Scientist: What surface does this minibinder cover on its target, Kelch like family member 6? Here are the sequences.

Target: MLMAGQRGIWTMGDMVEKSLEEPLAPPTDEPSQKTGDLVEILNEDKAKFDDTGLSLILQNGLETLRVENALTDVILCVDIQEFSCHRVVLAAASNYFRAMFCNDLKEKYEKRIIIKGVDAETMHTLLDYTYTSKALITKQNVQRVLEAANLFQVSC

Starting binder: MSIKEELEKLIEKAKNAESPEEAIEYAEKLLETAKKSPGEGSKNSIGYRLGLMAVKAWIEFLKEELKQ

Predicted complex (target, then binder):
């Protein structure tokens, strides 16, 4: 059973992982691109440039701000742990937090919010996912992660 | 909210399954139900995306158990 999560040794899909810097793709009319630059058309002296890598730069910046406790404006209290973070990030990423922060004048101003129904380790996983796109899911935590994800899934 | 309650029940059934095959059956129903439930806005939330990733991982863990 050690296929290592079957993906460990068997390096599959990411094989072309942009191998270290190599092939700049000269002969392509596709977006020239290392980090998602898109060049569109050049009629009439115009070219449209879409930098699809900017979102990652922004996300990395938001994570740095969280680690430095800079510009944070809410503390999520789970059990005995506190998680300082940004209302705008939570609301943009989750309808649960959007409803909490954008449509309720009372909670709009509360700095500390007690979150029930999730333990601190799982909240930590959720917040790391929100800010970094990465989550470690294991046999030991998968059920709790799923339960928390369902709790924070709000339908309108 | 019958959909959220349905998802919660499927989670409990998978947790309490008596065999990996039974757990996989419920987890696959859970995955299918979750994909059909939310409107478009709900699919853009971290709860939806993380939940799908967790269910998929759970299914893979159970399938690895069957290979033993």
């Amino acid at each position: 059973m050690l296929m290592a999560g079957q993906r460990g040794i068997w390096t599959m899909g990411d094989m072309v992982e942009k191998s270290l810097e190599e092939p700049l793709a000269p002969p392509t009319d596709e977006p020239s691109q290392k980090t998602g630059d898109l060049v569109e058309i050049l009629n009439e002296d115009k070219a449209k440039f879409d930098d699809t890598g900017l979102s990652l730069i922004l996300q990395n910046g938001l994570e740095t701000l969280r680690v430095e406790n800079a510009l944070t404006d809410v503390i999520l209290c789970v059990d005995i742990q506190e998680f300082s973070c940004h209302r705008v990030v939570l609301a943009a990423a989750s309808n649960y937090f959007r409803a909490m922060f954008c449509n309720d004048l009372k909670e709009k101003y509360e700095k500390r919010i007690i979150i029930k129904g999730v333990d601190a380790e799982t909240m930590h996983t959720l917040l790391d996912y929100t800010y970094t796109s990465k989550a470690l899911i294991t046999k030991q935590n998968v059920q709790r992660v799923l339960e928390a994800a369902n709790l924070f899934q709000v339908s309108c | 909210m019958s959909i959220k309650e349905e998802l919660e029940k499927l989670i409990e059934k998978a947790k309490n399954a008596e065999s990996p095959e039974e757990a996989i059956e419920y987890a696959e129903k859970l995955l299918e139900t979750a994909k059909k439930s939310p409107g478009e806005g709900s699919k853009n939330s971290i709860g939806y995306r993380l939940g799908l990733m967790a269910v998929k991982a759970w299914i893979e863990f159970l399938k690895e158990e069957l290979k033993q």

Colleague: It covers a mostly helical patch, with target L126, Y129, I137, V142, V145, L146 and A149 bordered by polar residues such as N95, E147, N150 and Q153. The binder's third helix lies across it, with the first helix alongside. All the structures and outcomes we discuss are computed, not measured.

Scientist: What happens in the first round, with the binder replacements S45V+E64Y?

Colleague: The variant ranks far worse and has no reliable pose. In the parent, the best design so far, loop residue S45 grazes target A93, S94 and N95, while E64 makes no lasting contact. Valine may suit that polar edge poorly, but the two replacements can't be separated.

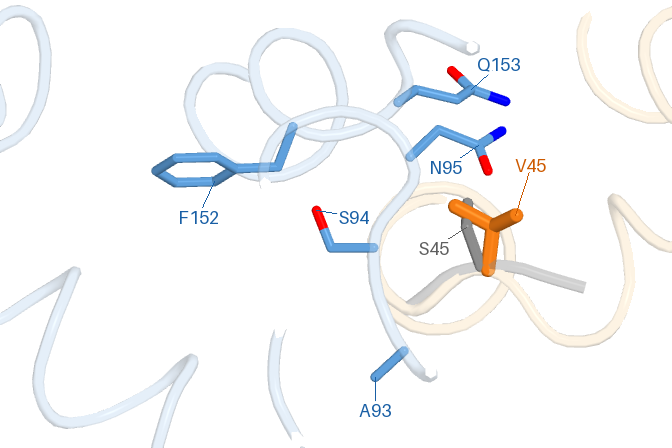
S45V near target A93, S94 and N95, with the old side chain gray, the new one orange and target residues blue. Only one of the repeated predictions is pictured each time, with dashes for its possible hydrogen bonds; only those that persist from model to model count as bonds in the text.

Scientist: How about I11F+F61D?

Colleague: That is predicted to diminish binding. Binder F61, in the third helix, covers target I137, T138, K139 and V142, whereas aspartate reaches only K139. In the first helix, F11 keeps isoleucine's contact with target L146 and adds E147. The pose shifts, and losing the ring's nonpolar cover at 61 plausibly contributes.

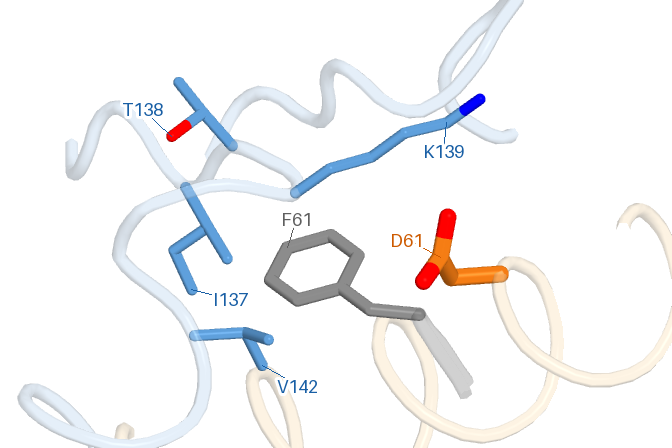
F61D beside target I137, T138, K139 and V142.

Scientist: And L7I+I46V?

Colleague: It ranks about level with the parent, which stays. Binder L7 rests against target N150, but isoleucine only brushes it. At the start of the third helix, V46 keeps the backbone hydrogen bond to target A93 and trades S94 for L126. That bond needs no particular side chain, which may explain the tolerance.

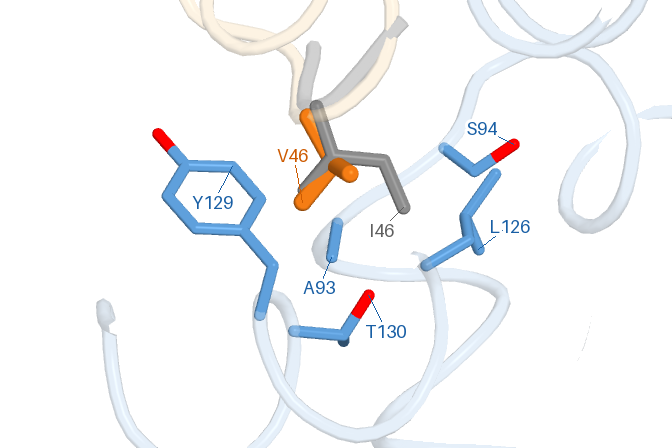
I46V among target A93, S94, L126, Y129 and T130.

Scientist: What does E8D+G47W+L50V+E65K do?

Colleague: It underperforms in silico. Binder D8 gains a hydrogen bond to target N150. Where glycine hardly made contact, W47 meets target A93, S94, F97, L126 and F152 and hydrogen-bonds to T130. Position 65 stays out of contact. However, shortening L50 to valine keeps target L126 and Y129 but gives up V145 and A149. That hydrophobic loss may outweigh the gains, or the tryptophan may fit awkwardly.

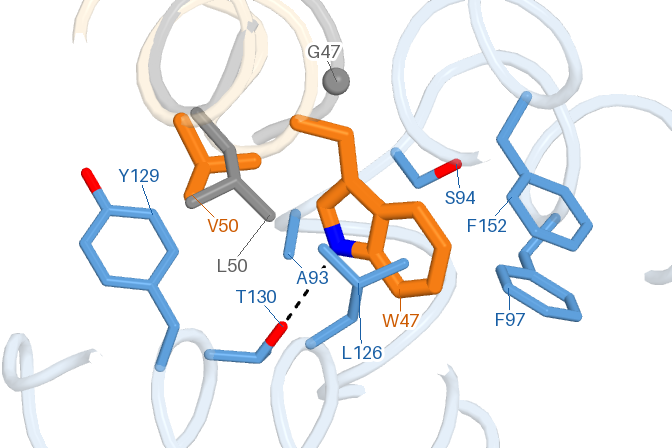
G47W and L50V with target A93, F97, L126, Y129, T130 and F152.

Scientist: What about Y48L+L50M+M53F+Q68E?

Colleague: By the model, it is far less likely to bind, and its placement is uncertain. In the parent, binder Y48 meets target Q153, L50 and M53 both lean on target Y129, and Q68 has no regular partner. Reshaping two neighbours over one ring could spoil the fit, though no single replacement can be blamed.

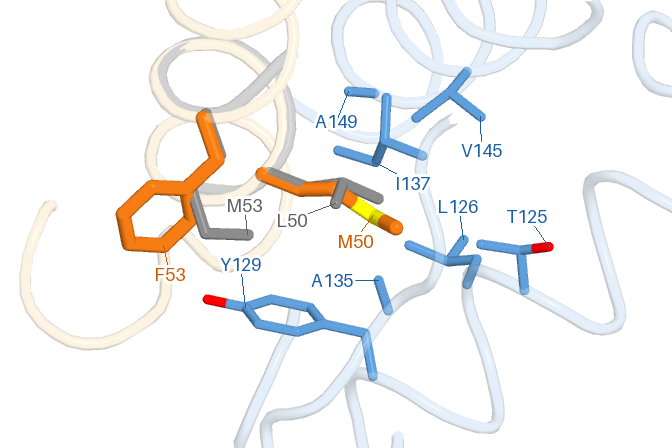
L50M and M53F near target L126, Y129, V145 and A149.

Scientist: How does S45N+E64D fare?

Colleague: Predicted binding is essentially unchanged, so the parent stays. Binder N45 lies against target Q153 and hydrogen-bonds to its backbone, a firmer contact than serine made, while D64 remains off the interface. A polar side chain seems acceptable at 45, but an extra hydrogen bond needn't bring a gain.

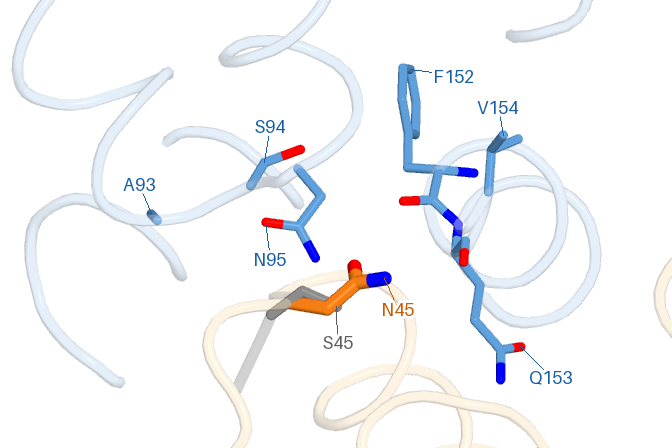
S45N near target N95, F152, Q153 and V154.

Scientist: And W58D+E65F?

Colleague: That is expected to be a much weaker binder, with no dependable pose. The parent's W58, in the third helix, spans target V142, Q143 and L146, while E65 has no stable contact. Putting a small, charged side chain where a broad ring covered nonpolar surface is the likelier cause.

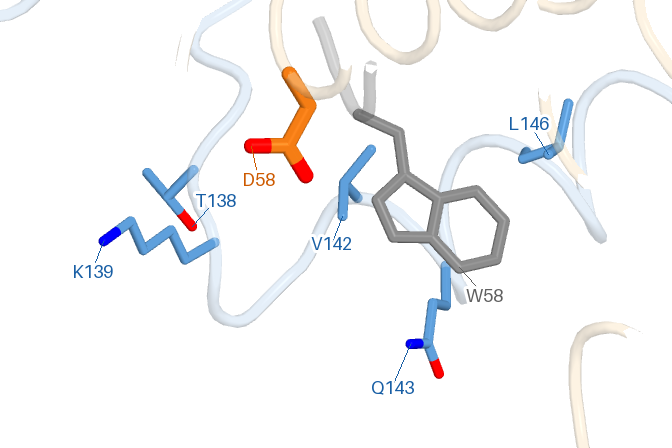
W58D laid onto the parent's pose, near target V142, Q143 and L146.

Scientist: What comes of K35Y+E60K?

Colleague: It ranks better and becomes the parent. Neither position 35, in the binder's second helix, nor 60, in the third, holds a contact with the target before or after, and binder Y48 loses its contact with target Q153. The contacts don't explain this gain.

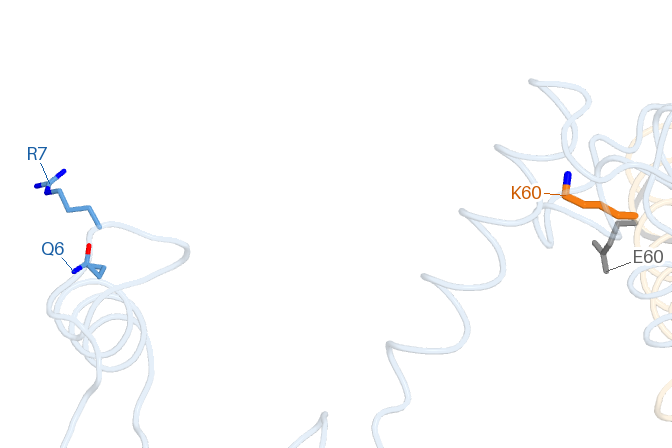
E60K with target Q6 and R7.

Scientist: What about L50K+W58F?

Colleague: It underperforms badly in silico, and the model can't place it with confidence. Lysine would bring a charge among target L126, Y129, V145 and A149, where the parent's leucine nestles. Phenylalanine stays aromatic but would presumably cover less of target V142, Q143 and L146 than tryptophan. Either could matter.

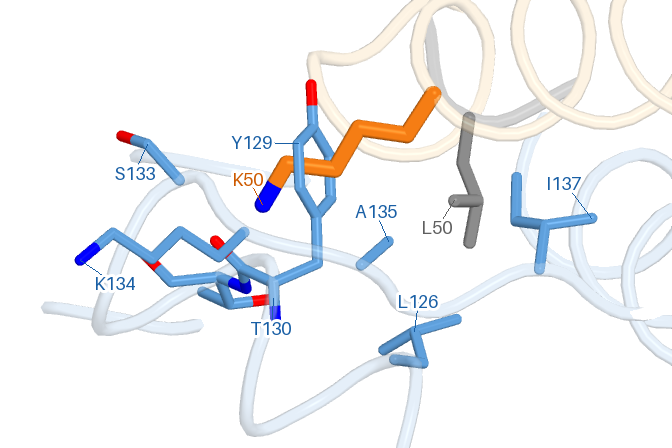
L50K laid onto the parent's pose, near target L126, Y129 and I137.

Scientist: And G51A+A54L?

Colleague: The pair is predicted to diminish binding sharply, leaving no trustworthy pose. In the parent's third helix, G51 skims target L146 and A149, and A54 sits against L146. Small residues let a helix lie close to a surface, so I infer that the added bulk pushes it away.

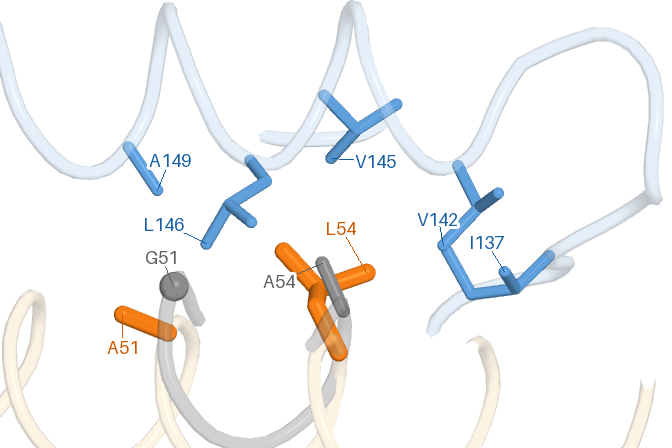
A54L and G51A facing target V142, V145, L146 and A149.

Scientist: How does L50W+A54V do?

Colleague: It ranks far worse, with an uncertain pose. Both replacements stay hydrophobic, but they enlarge the binder side chains facing target L126, V145, L146 and A149. Crowding is a reasonable guess, suggesting that shape matters here as well as nonpolar character.

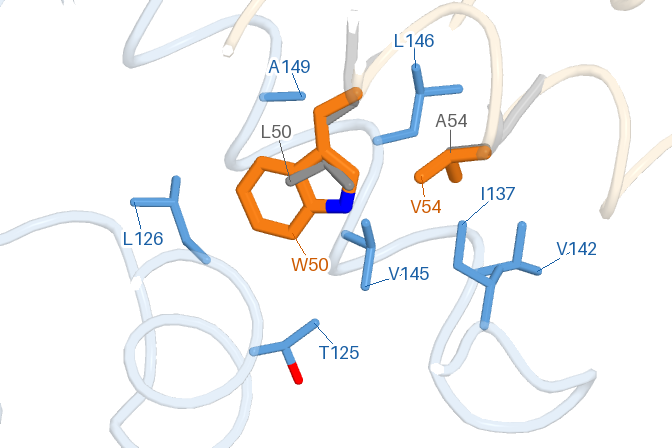
L50W and A54V laid onto the parent's pose, near target L126, V145, L146 and A149.

Scientist: What happens with E8G+L30Y?

Colleague: This is expected to be a much stronger binder, and it takes over as parent. In the second helix, Y30 settles against target L146, which leucine only grazed. G8, like the glutamate, hardly reaches target N150. Meanwhile, binder K4 gains contact with N150 and hydrogen bonds to the backbone of target L151 and Q153. The ring may cover L146 more fully, and glycine may let the first helix draw closer, but neither is tested alone.

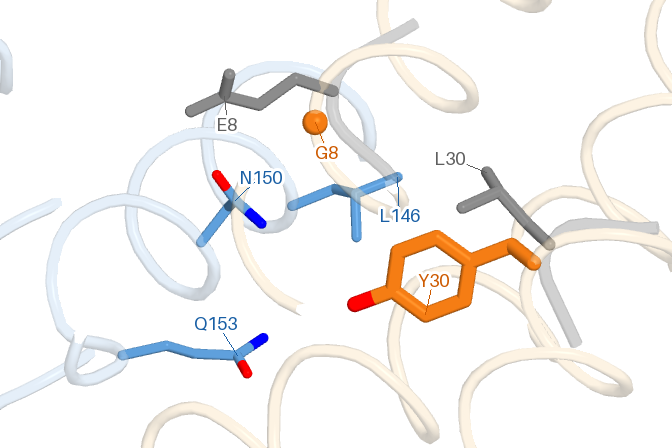
L30Y and E8G near target L146, N150 and Q153.

Scientist: And K29R+S45D+I46V+G47A?

Colleague: It outperforms the parent in silico, so these replacements are carried forward too. Binder D45 goes beyond serine's light touch, lying against target N95 and hydrogen-bonding to its backbone. A47 meets target F152 and Q153, where glycine offered little. V46 keeps its backbone bond to target A93 but lets go of L126 and T130, and position 29 stays off the interface. Since I46V was part of a neutral round earlier, I suspect the gain comes from 45 or 47.

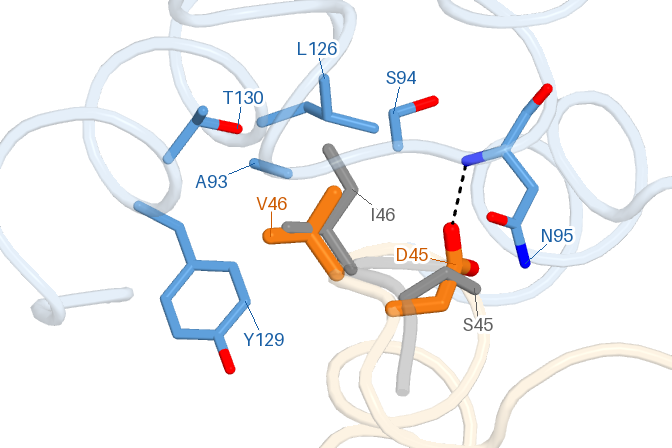
I46V and S45D near target A93, S94, N95 and Y129.

Scientist: What does S2T+K15E do?

Colleague: By the model, it is about as likely to bind, and the parent is kept. Binder position 2 only brushes the target's end either way. In the first helix, K15 forms a salt bridge with target E147, whereas E15 puts a like charge there and also touches Q143. Binder E12 no longer sits close to E147, which may compensate, but the bridge appears dispensable.

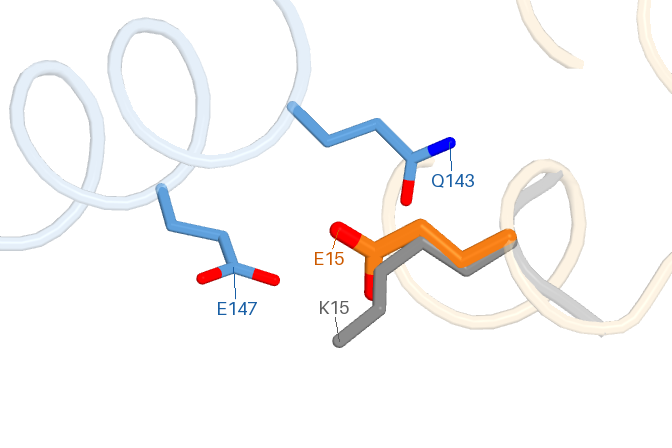
K15E beside target Q143 and E147.

Scientist: How about I11F+E40L?

Colleague: It ranks worse. Binder F11 keeps target L146 but swaps N150 for E147, and L40, in a loop, just grazes target C156, where glutamate had no partner. Binder Y30 gains a hydrogen bond to target N150, but K4 loses its bonds to N150 and L151. Both variants with F11 fall behind, so the ring may be too bulky there.

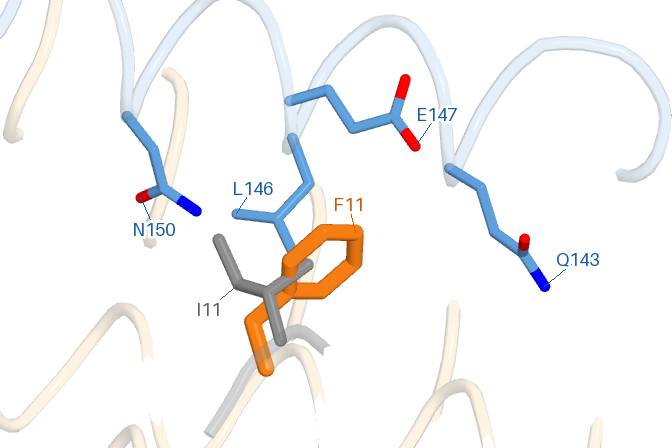
I11F near target Q143, L146, E147 and N150.

Scientist: And D45F+R49Y?

Colleague: A large drop in binding is predicted. Binder F45 lies against target A93 and loses aspartate's hydrogen bond to N95. Y49 meets target Y129 more fully than arginine did, and binder K43 and N44 find new hydrogen bonds, evidently without compensating. Together with the valine result, this suggests that 45 prefers a polar side chain, though neither replacement came alone.

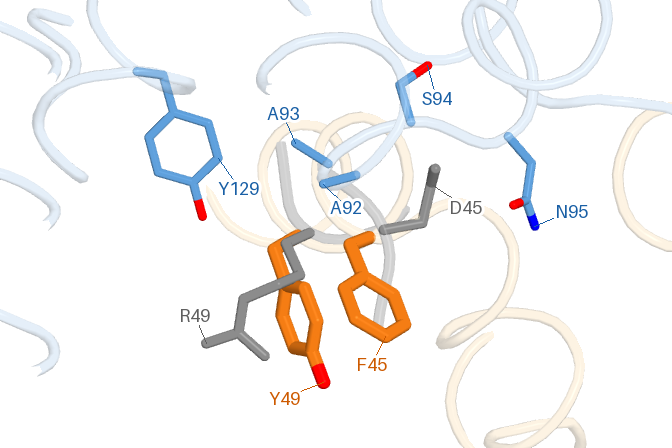
D45F and R49Y near target A93, S94, N95 and Y129.

Scientist: Which design comes out best overall?

Colleague: The current parent, carrying E8G+K29R+L30Y+K35Y+S45D+I46V+G47A+E60K. It ranks far better than the start, and its predicted interface is confident.

Final binder: MSIKEELGKLIEKAKNAESPEEAIEYAERYLETAYKSPGEGSKNDVAYRLGLMAVKAWIKFLKEELKQ

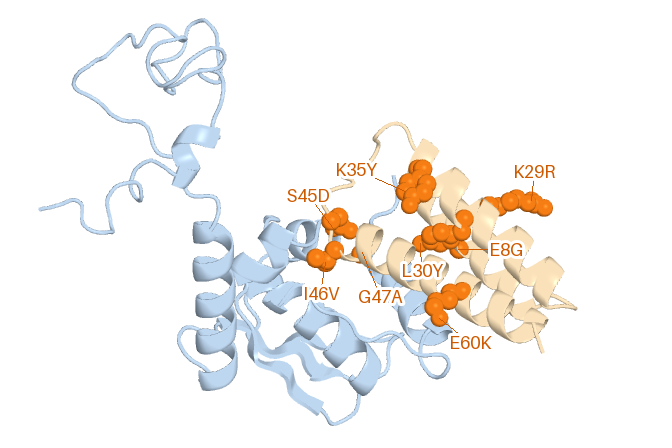
The whole final complex, with the target pale blue, the binder pale orange and side chains that differ from the start as orange spheres.

Scientist: So what does this target want from a binder?

Colleague: The predictions favor a closely fitted hydrophobic face on the binder's third helix. That means leucine at 50 against target L126, Y129, V145 and A149, tryptophan at 58 over V142 and L146, and phenylalanine at 61 over I137 and V142. Small residues at 51 and 54 appear to leave room for target L146, which binder I11 and Y30 also cover.

At the rim, they favor polar contacts with the target's backbone: binder K4 to L151 and Q153, D45 to N95, and the backbone of position 46, isoleucine or valine, to A93. Glycine at 8 and alanine at 47 accompany gains, while the charge at 15 seems to matter little.

Since the replacements came in groups, these preferences are inferences. With that caution, the predictions argue against resizing or charging 50, shrinking 58 or 61, enlarging 51 or 54, a phenylalanine at 11 and a hydrophobic side chain at 45.